Engineer: What surface does this nanobody cover?

Analyst: A patch of helices, strands and loops on a YlxR domain-containing protein from Pseudodesulfovibrio. All structures and binding changes here are computed predictions, not observations.

Engineer: The target sequence is: MGGKGHQPERMCVVCRERFPKGELMRYVLPEETDGPDASPVPDPAMNRPGRGYYVCGQARCGERFPKMIVGLMKKRAR

The starting binder, numbered sequentially rather than by an antibody scheme, is: EVQLVESGGGVVQPGRSLRLSCAASGFTSSKAWMHWVRQAPGKGLEWIGNIFPNGIIWYNPSLKSLVTISRDDSTNTLYLQMNSLRAEDTAIYYCARFEPGPRPRMYWGKGTLVTVSS

Folding the sequences together gives this model.
Amino acid sequence: MGGKGHQPERMCVVCRERFPKGELMRYVLPEETDGPDASPVPDPAMNRPGRGYYVCGQARCGERFPKMIVGLMKKRAR
Amino acid sequence: EVQLVESGGGVVQPGRSLRLSCAASGFTSSKAWMHWVRQAPGKGLEWIGNIFPNGIIWYNPSLKSLVTISRDDSTNTLYLQMNSLRAEDTAIYYCARFEPGPRPRMYWGKGTLVTVSS
Repeated sequence: MGGKGHQPERMCVVCRERFPKGELMRYVLPEETDGPDASPVPDPAMNRPGRGYYVCGQARCGERFPKMIVGLMKKRAR
Repeated sequence: EVQLVESGGGVVQPGRSLRLSCAASGFTSSKAWMHWVRQAPGKGLEWIGNIFPNGIIWYNPSLKSLVTISRDDSTNTLYLQMNSLRAEDTAIYYCARFEPGPRPRMYWGKGTLVTVSS
């Protein structure tokens, strides 16, 4: 590491700003075997396998994130 | 200081319903990302669902038909309604808040025990 004790950065899917991973909540998309109505699952430990999305703690991002992710799930599935 | 206090647990018969409460203080729960999580004896944590600041609710798909999350902004309280309870729903139920930022934390309540006994 370049001499800093910070975490790798990830991008918030809503605002597209980058943050250290610890400033984000990761949500993992459901497995195909979870059924068509499954919701993404929070992954605060950042250790669940699967496709994940990160979202920052800004209120506007929390307001938009669930609808955005449902739309992304529909696009990727069909 | 952020505090979460769950209540409403107890012993119930299978097939019955139970409503749990989570009284929040030190923050506005309607602007936070709130979760319900449970831990059955000898098992790991199982996510039940969460509610976003915009009021959208996501559920664990295996529990979706059995639970309902709601929030009362006037009392800063989160609720978990559980229906058609089964023995496997015996667990300590926790309310939690994820706080992102430079020192990210999950704030956990003390938990409330639900025992479903035939």

Label the binder variant with Trp33 to Ile and Phe52 to His as gain, loss or neutral.

Analyst: A predicted loss. CDR1 gives up a large ring at 33, and CDR2 gets a more polar one at 52. Neither the start nor this variant is placed reliably on the target, so contacts cannot explain it.

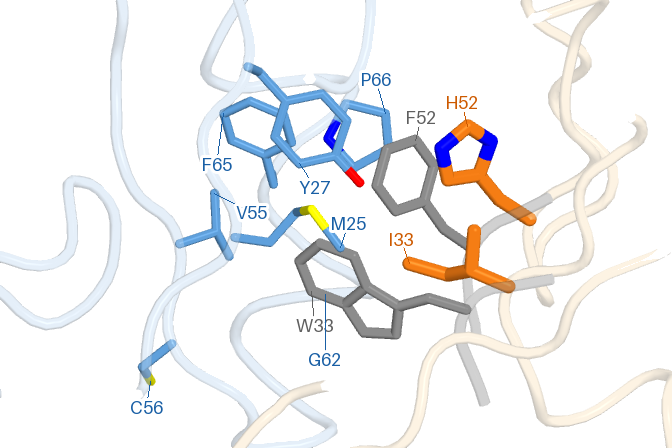
Trp33 to Ile and Phe52 to His by target Met25, Tyr27 and Phe65, with old side chains gray, new ones orange and target residues blue. Dashes in these pictures mark polar contacts in a single prediction; some don't hold up in repeat predictions, and the text doesn't count them.

Engineer: Before I order Phe52 to Leu with Pro100 to Ser, does it hurt binding?

Analyst: Yes, predicted binding suffers against the start. Serine may loosen CDR3 where proline restrains it, though the pose is uncertain.

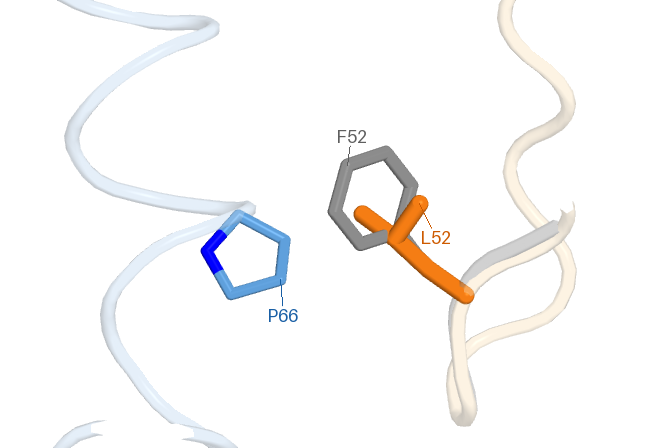
Phe52 to Leu by target Pro66, with the old binder overlaid on the new pose.

Engineer: After Trp33 to Tyr and Asn50 to Ile, how well does it bind?

Analyst: Less well than the start, in the prediction. Position 33 keeps a smaller ring and CDR2 loses a hydrogen-bonding amide, with their partners unresolved.

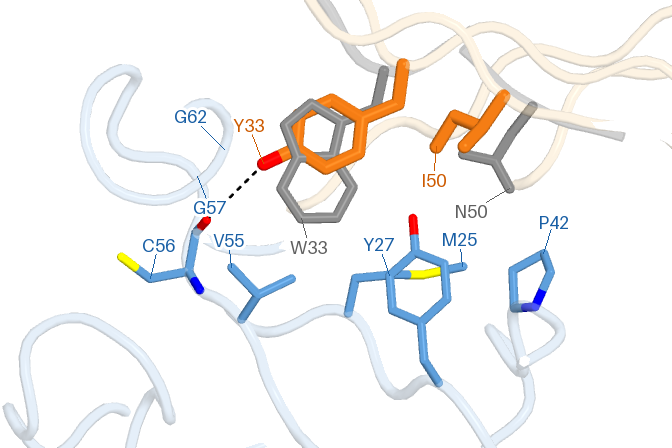
Trp33 to Tyr and Asn50 to Ile by target Met25, Tyr27 and Pro42.

Engineer: Gain, loss or neutral for Trp33 to Leu with Phe52 to Ile?

Analyst: A computed loss. Both stay hydrophobic, so greasiness alone may not replace flat rings, but no dependable structure confirms that.

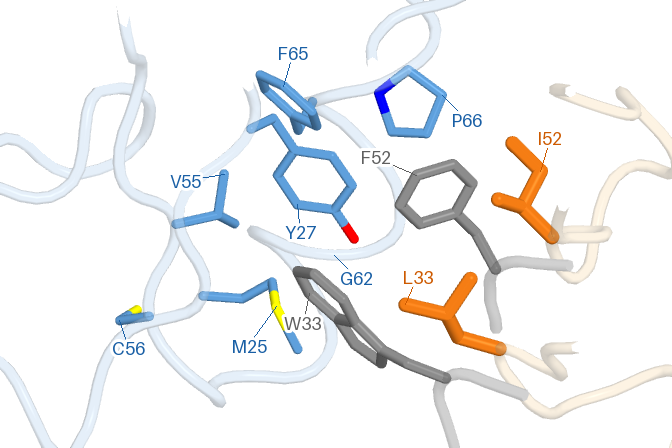
Trp33 to Leu and Phe52 to Ile by target Tyr27, Val55 and Phe65.

Engineer: Would Phe52 to Asn with Pro102 to Ile hurt?

Analyst: Yes, modelled binding weakens. CDR2 trades a ring for an amide and CDR3 loses a rigid proline. Where either meets the target is unclear.

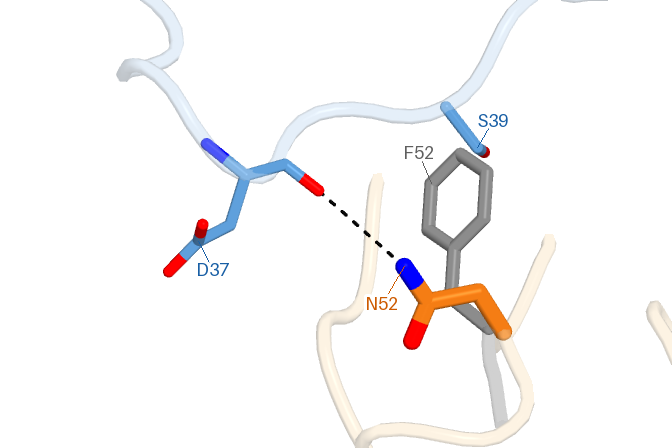
Phe52 to Asn by target Asp37 and Ser39, with the old binder overlaid on the new pose.

Engineer: How does it bind after Phe52 to Thr and Asn54 to Asp?

Analyst: Less well than the start is the prediction. CDR2 loses bulk and gains a negative charge, with no trustworthy contacts to interpret.

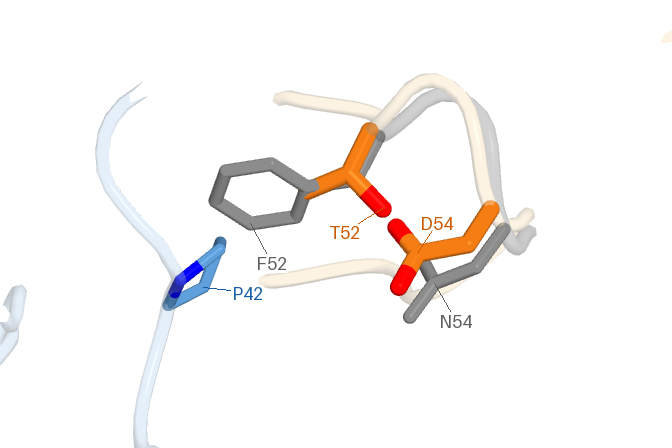
Phe52 to Thr and Asn54 to Asp by target Pro42, with the old binder overlaid on the new pose.

Engineer: How would you label Trp33 to Ile with Trp58 to Tyr?

Analyst: A predicted loss. Shrinking tryptophans in both CDR1 and CDR2 may remove packing surface, though the placement remains unsettled.

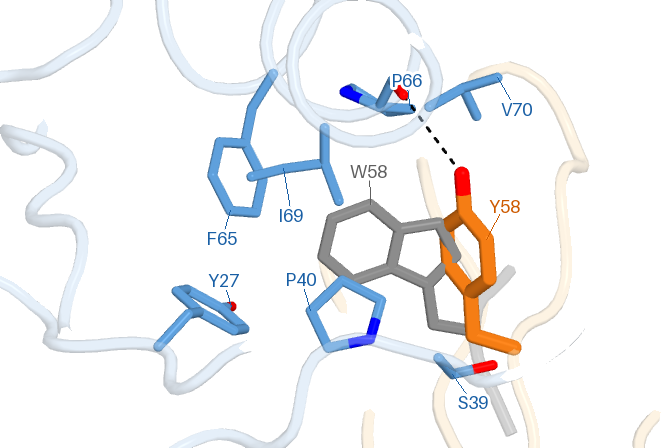
Trp58 to Tyr by target Tyr27, Pro40 and Ile69.

Engineer: Before Phe52 to Tyr with Ile56 to Thr goes on the order sheet, does it cost binding?

Analyst: Yes, it is expected to. Each substitution adds a hydroxyl to CDR2, which can be costly to bury, but the structure is too uncertain to show burial.

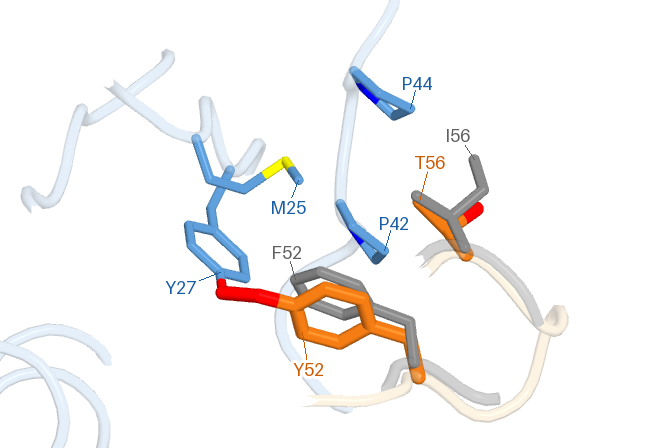
Phe52 to Tyr and Ile56 to Thr by target Met25 and Tyr27, with the old binder overlaid on the new pose.

Engineer: How well does it bind with Phe52 to Leu and Asn54 to Gly?

Analyst: Less well than the start, as modelled. CDR2 loses a ring and gains flexibility, and this round, lacking a firm pose, cannot separate their effects.

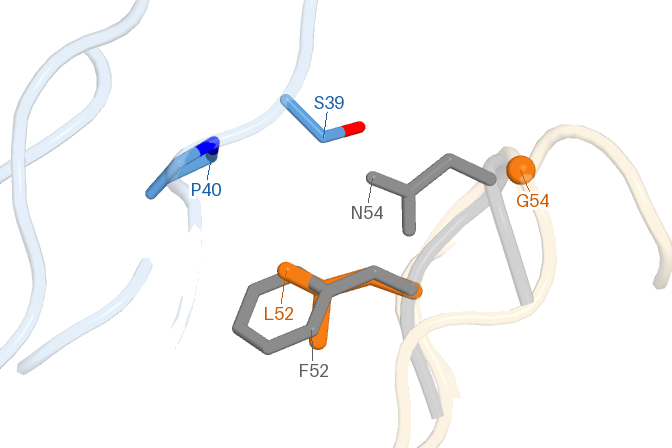
Phe52 to Leu and Asn54 to Gly by target Ser39 and Pro40, with the old binder overlaid on the new pose.

Engineer: Is Ile56 to Gln with Trp58 to Val a gain, a loss or neutral?

Analyst: A computed loss. Both reduce CDR2's hydrophobic surface, a possible cause that I infer from chemistry alone.

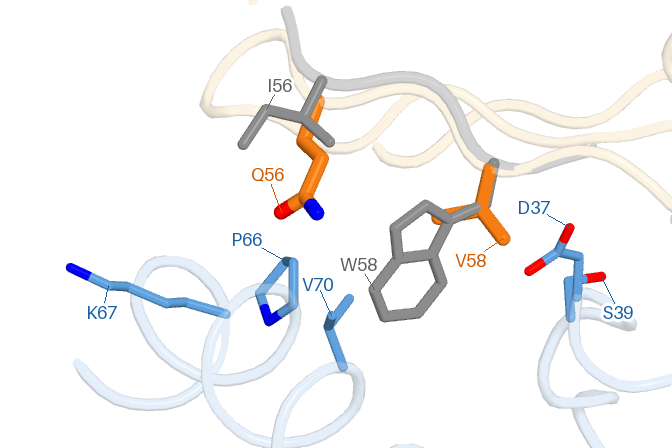
Ile56 to Gln and Trp58 to Val by target Pro66 and Lys67, with the old binder overlaid on the new pose.

Engineer: Does Phe52 to Val with Phe98 to Tyr harm binding?

Analyst: Yes, by prediction. Position 52 shrinks and a CDR3 ring gains a hydroxyl, but their contacts cannot be assigned.

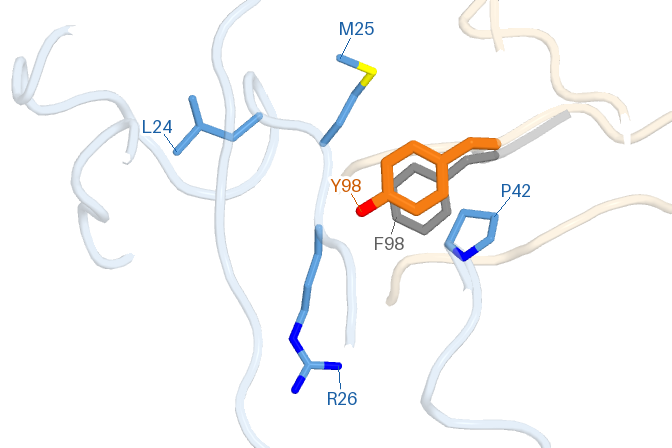
Phe98 to Tyr by target Met25 and Pro42, with the old binder overlaid on the new pose.

Engineer: Where does binding stand after Trp33 to Phe and Phe52 to Glu?

Analyst: Predicted to be below the start. A smaller ring at 33 or a charge at 52 could be responsible; the geometry is too doubtful to say.

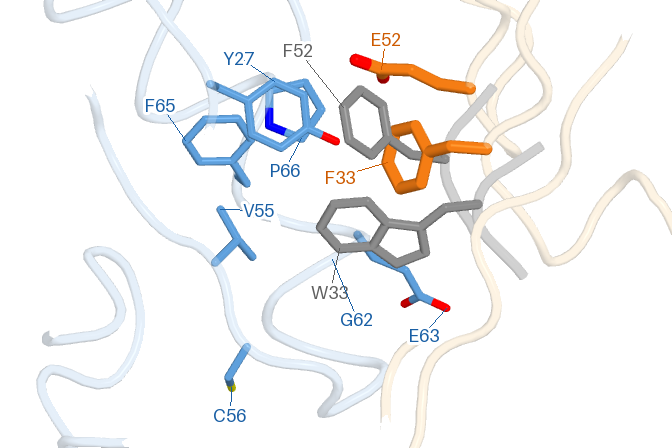
Trp33 to Phe and Phe52 to Glu by target Tyr27, Glu63 and Phe65.

Engineer: Label Trp33 to Val with Trp58 to Asn.

Analyst: A modelled loss. Two broad rings give way to small side chains, again without a settled pose. The start remains the running best, with no substitution carried forward.

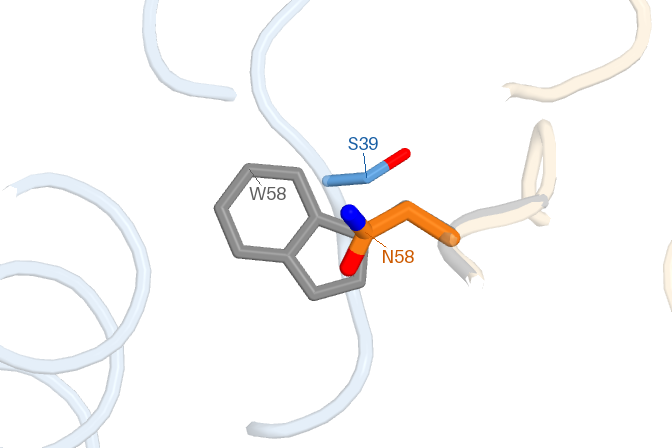
Trp58 to Asn by target Ser39, with the old binder overlaid on the new pose.

Engineer: Before I order Asn54 to Gly with Met106 to Leu, does it hurt?

Analyst: No, it is predicted to help greatly, and it becomes the running best. The binder now has a well-defined placement: Gly54 in CDR2 grazes target Glu63, and Leu106 in CDR3 rests against target Met25. Glycine may ease a tight turn, while leucine suits a hydrophobic neighbour. Neither earns sole credit, and Gly54 also appears in the earlier losing pair with Leu52.

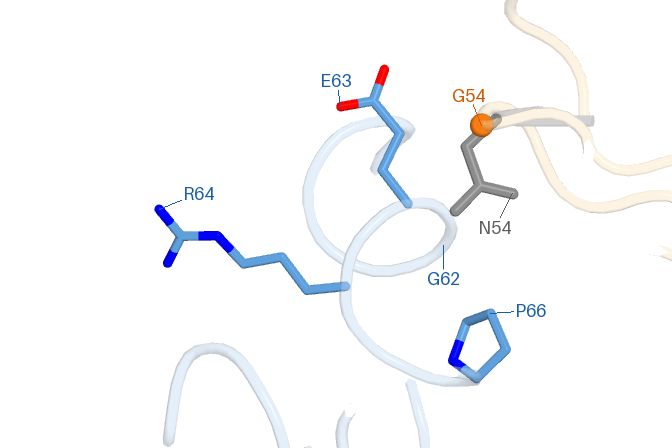
Asn54 to Gly by target Gly62, Glu63 and Pro66.

Engineer: After adding Arg105 to Gly and Leu106 to Ile, how well does it bind?

Analyst: Better, the prediction says, so both CDR3 substitutions join the running best. Position 105 has no lasting target contact before or after, and Ile106 gives up leucine's contact with target Met25.

Elsewhere, binder Trp33 gains packing against target Met25, binder Pro61 against target Asp34, and binder Phe98 against target Pro44. Binder Trp33 loses its hydrogen bond to target Tyr27, while binder Phe52 and Pro53 leave target Gly62 and Ala59, respectively. The benefit seems indirect, perhaps from a reshaped CDR3 letting the binder settle differently.

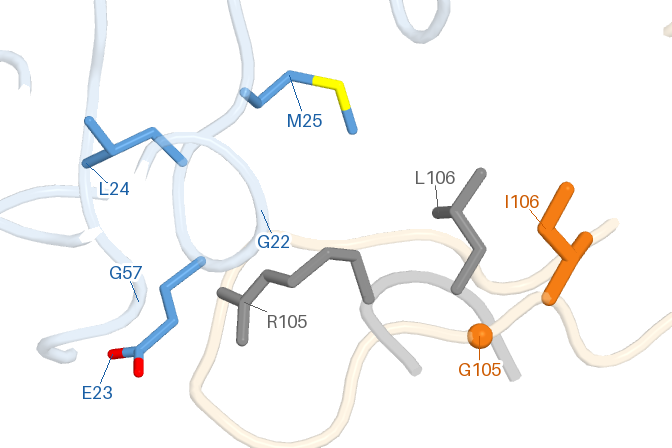
Arg105 to Gly and Leu106 to Ile by target Glu23, Leu24 and Met25.

Engineer: Gain, loss or neutral for Phe52 to Thr with Gly54 to Tyr?

Analyst: A large predicted loss, so neither is kept. Beforehand, Phe52 nestles against target Tyr27, Phe65 and Pro66, and Gly54 brushes target Glu63. Afterwards the binder cannot be placed reliably. Threonine may underfill that cluster of rings, tyrosine may strain the turn, or both.

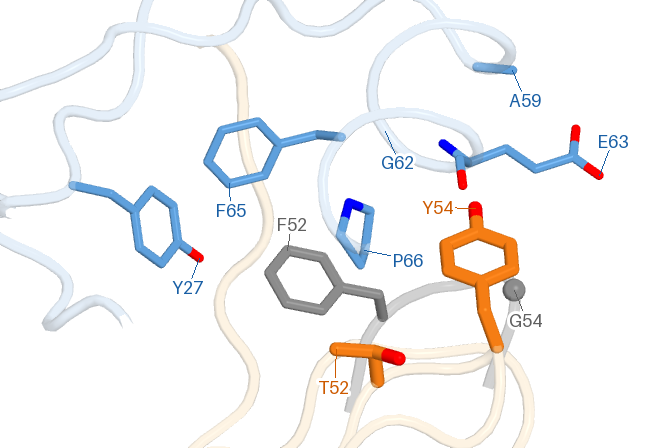
Phe52 to Thr and Gly54 to Tyr by target Tyr27, Glu63, Phe65 and Pro66.

Engineer: Which design is best overall?

Analyst: The one carrying Asn54 to Gly, Arg105 to Gly and Met106 to Ile. It is predicted to bind far better than the start, with a confidently modelled interface.

Its sequence is: EVQLVESGGGVVQPGRSLRLSCAASGFTSSKAWMHWVRQAPGKGLEWIGNIFPGGIIWYNPSLKSLVTISRDDSTNTLYLQMNSLRAEDTAIYYCARFEPGPRPGIYWGKGTLVTVSS

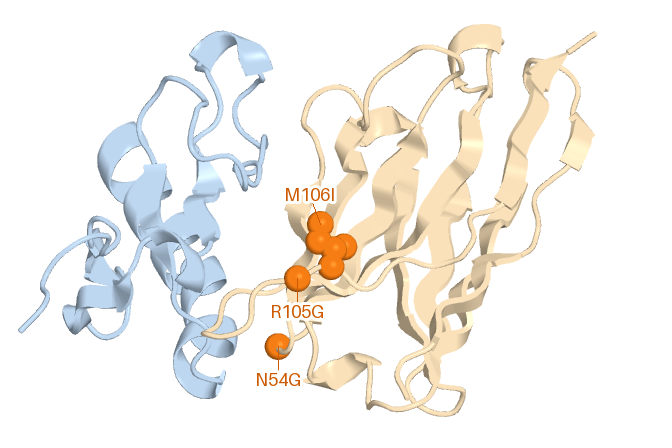
The final complex, with the target pale blue, the binder pale orange and side chains differing from the start as orange spheres.

Engineer: What does this target want from a binder?

Analyst: The predictions favor aromatic side chains around target Tyr27. Binder Trp33, Phe52 and Trp58 all lie against it, and binder Asn50 hydrogen-bonds to it. Trp33 also covers target Met25 and Val55, while Phe52 and Trp58 share target Phe65 and Pro66. Binder Ile56 extends the hydrophobic cover across target Pro66 and Lys67.

In the binder's CDR3, Phe98 and Pro100 meet target Met25, and Gly101 makes a backbone hydrogen bond with target Glu23. In its framework, Trp47 and Pro61 touch target Val41, and Lys64 hydrogen-bonds to the backbone of target Asp37.

The favored combination supports these contacts with glycines at binder positions 54 and 105 and isoleucine at 106. The predictions argue against replacing binder Phe52, shrinking Trp33 or Trp58, or making Ile56 polar, though each warning rests on paired substitutions.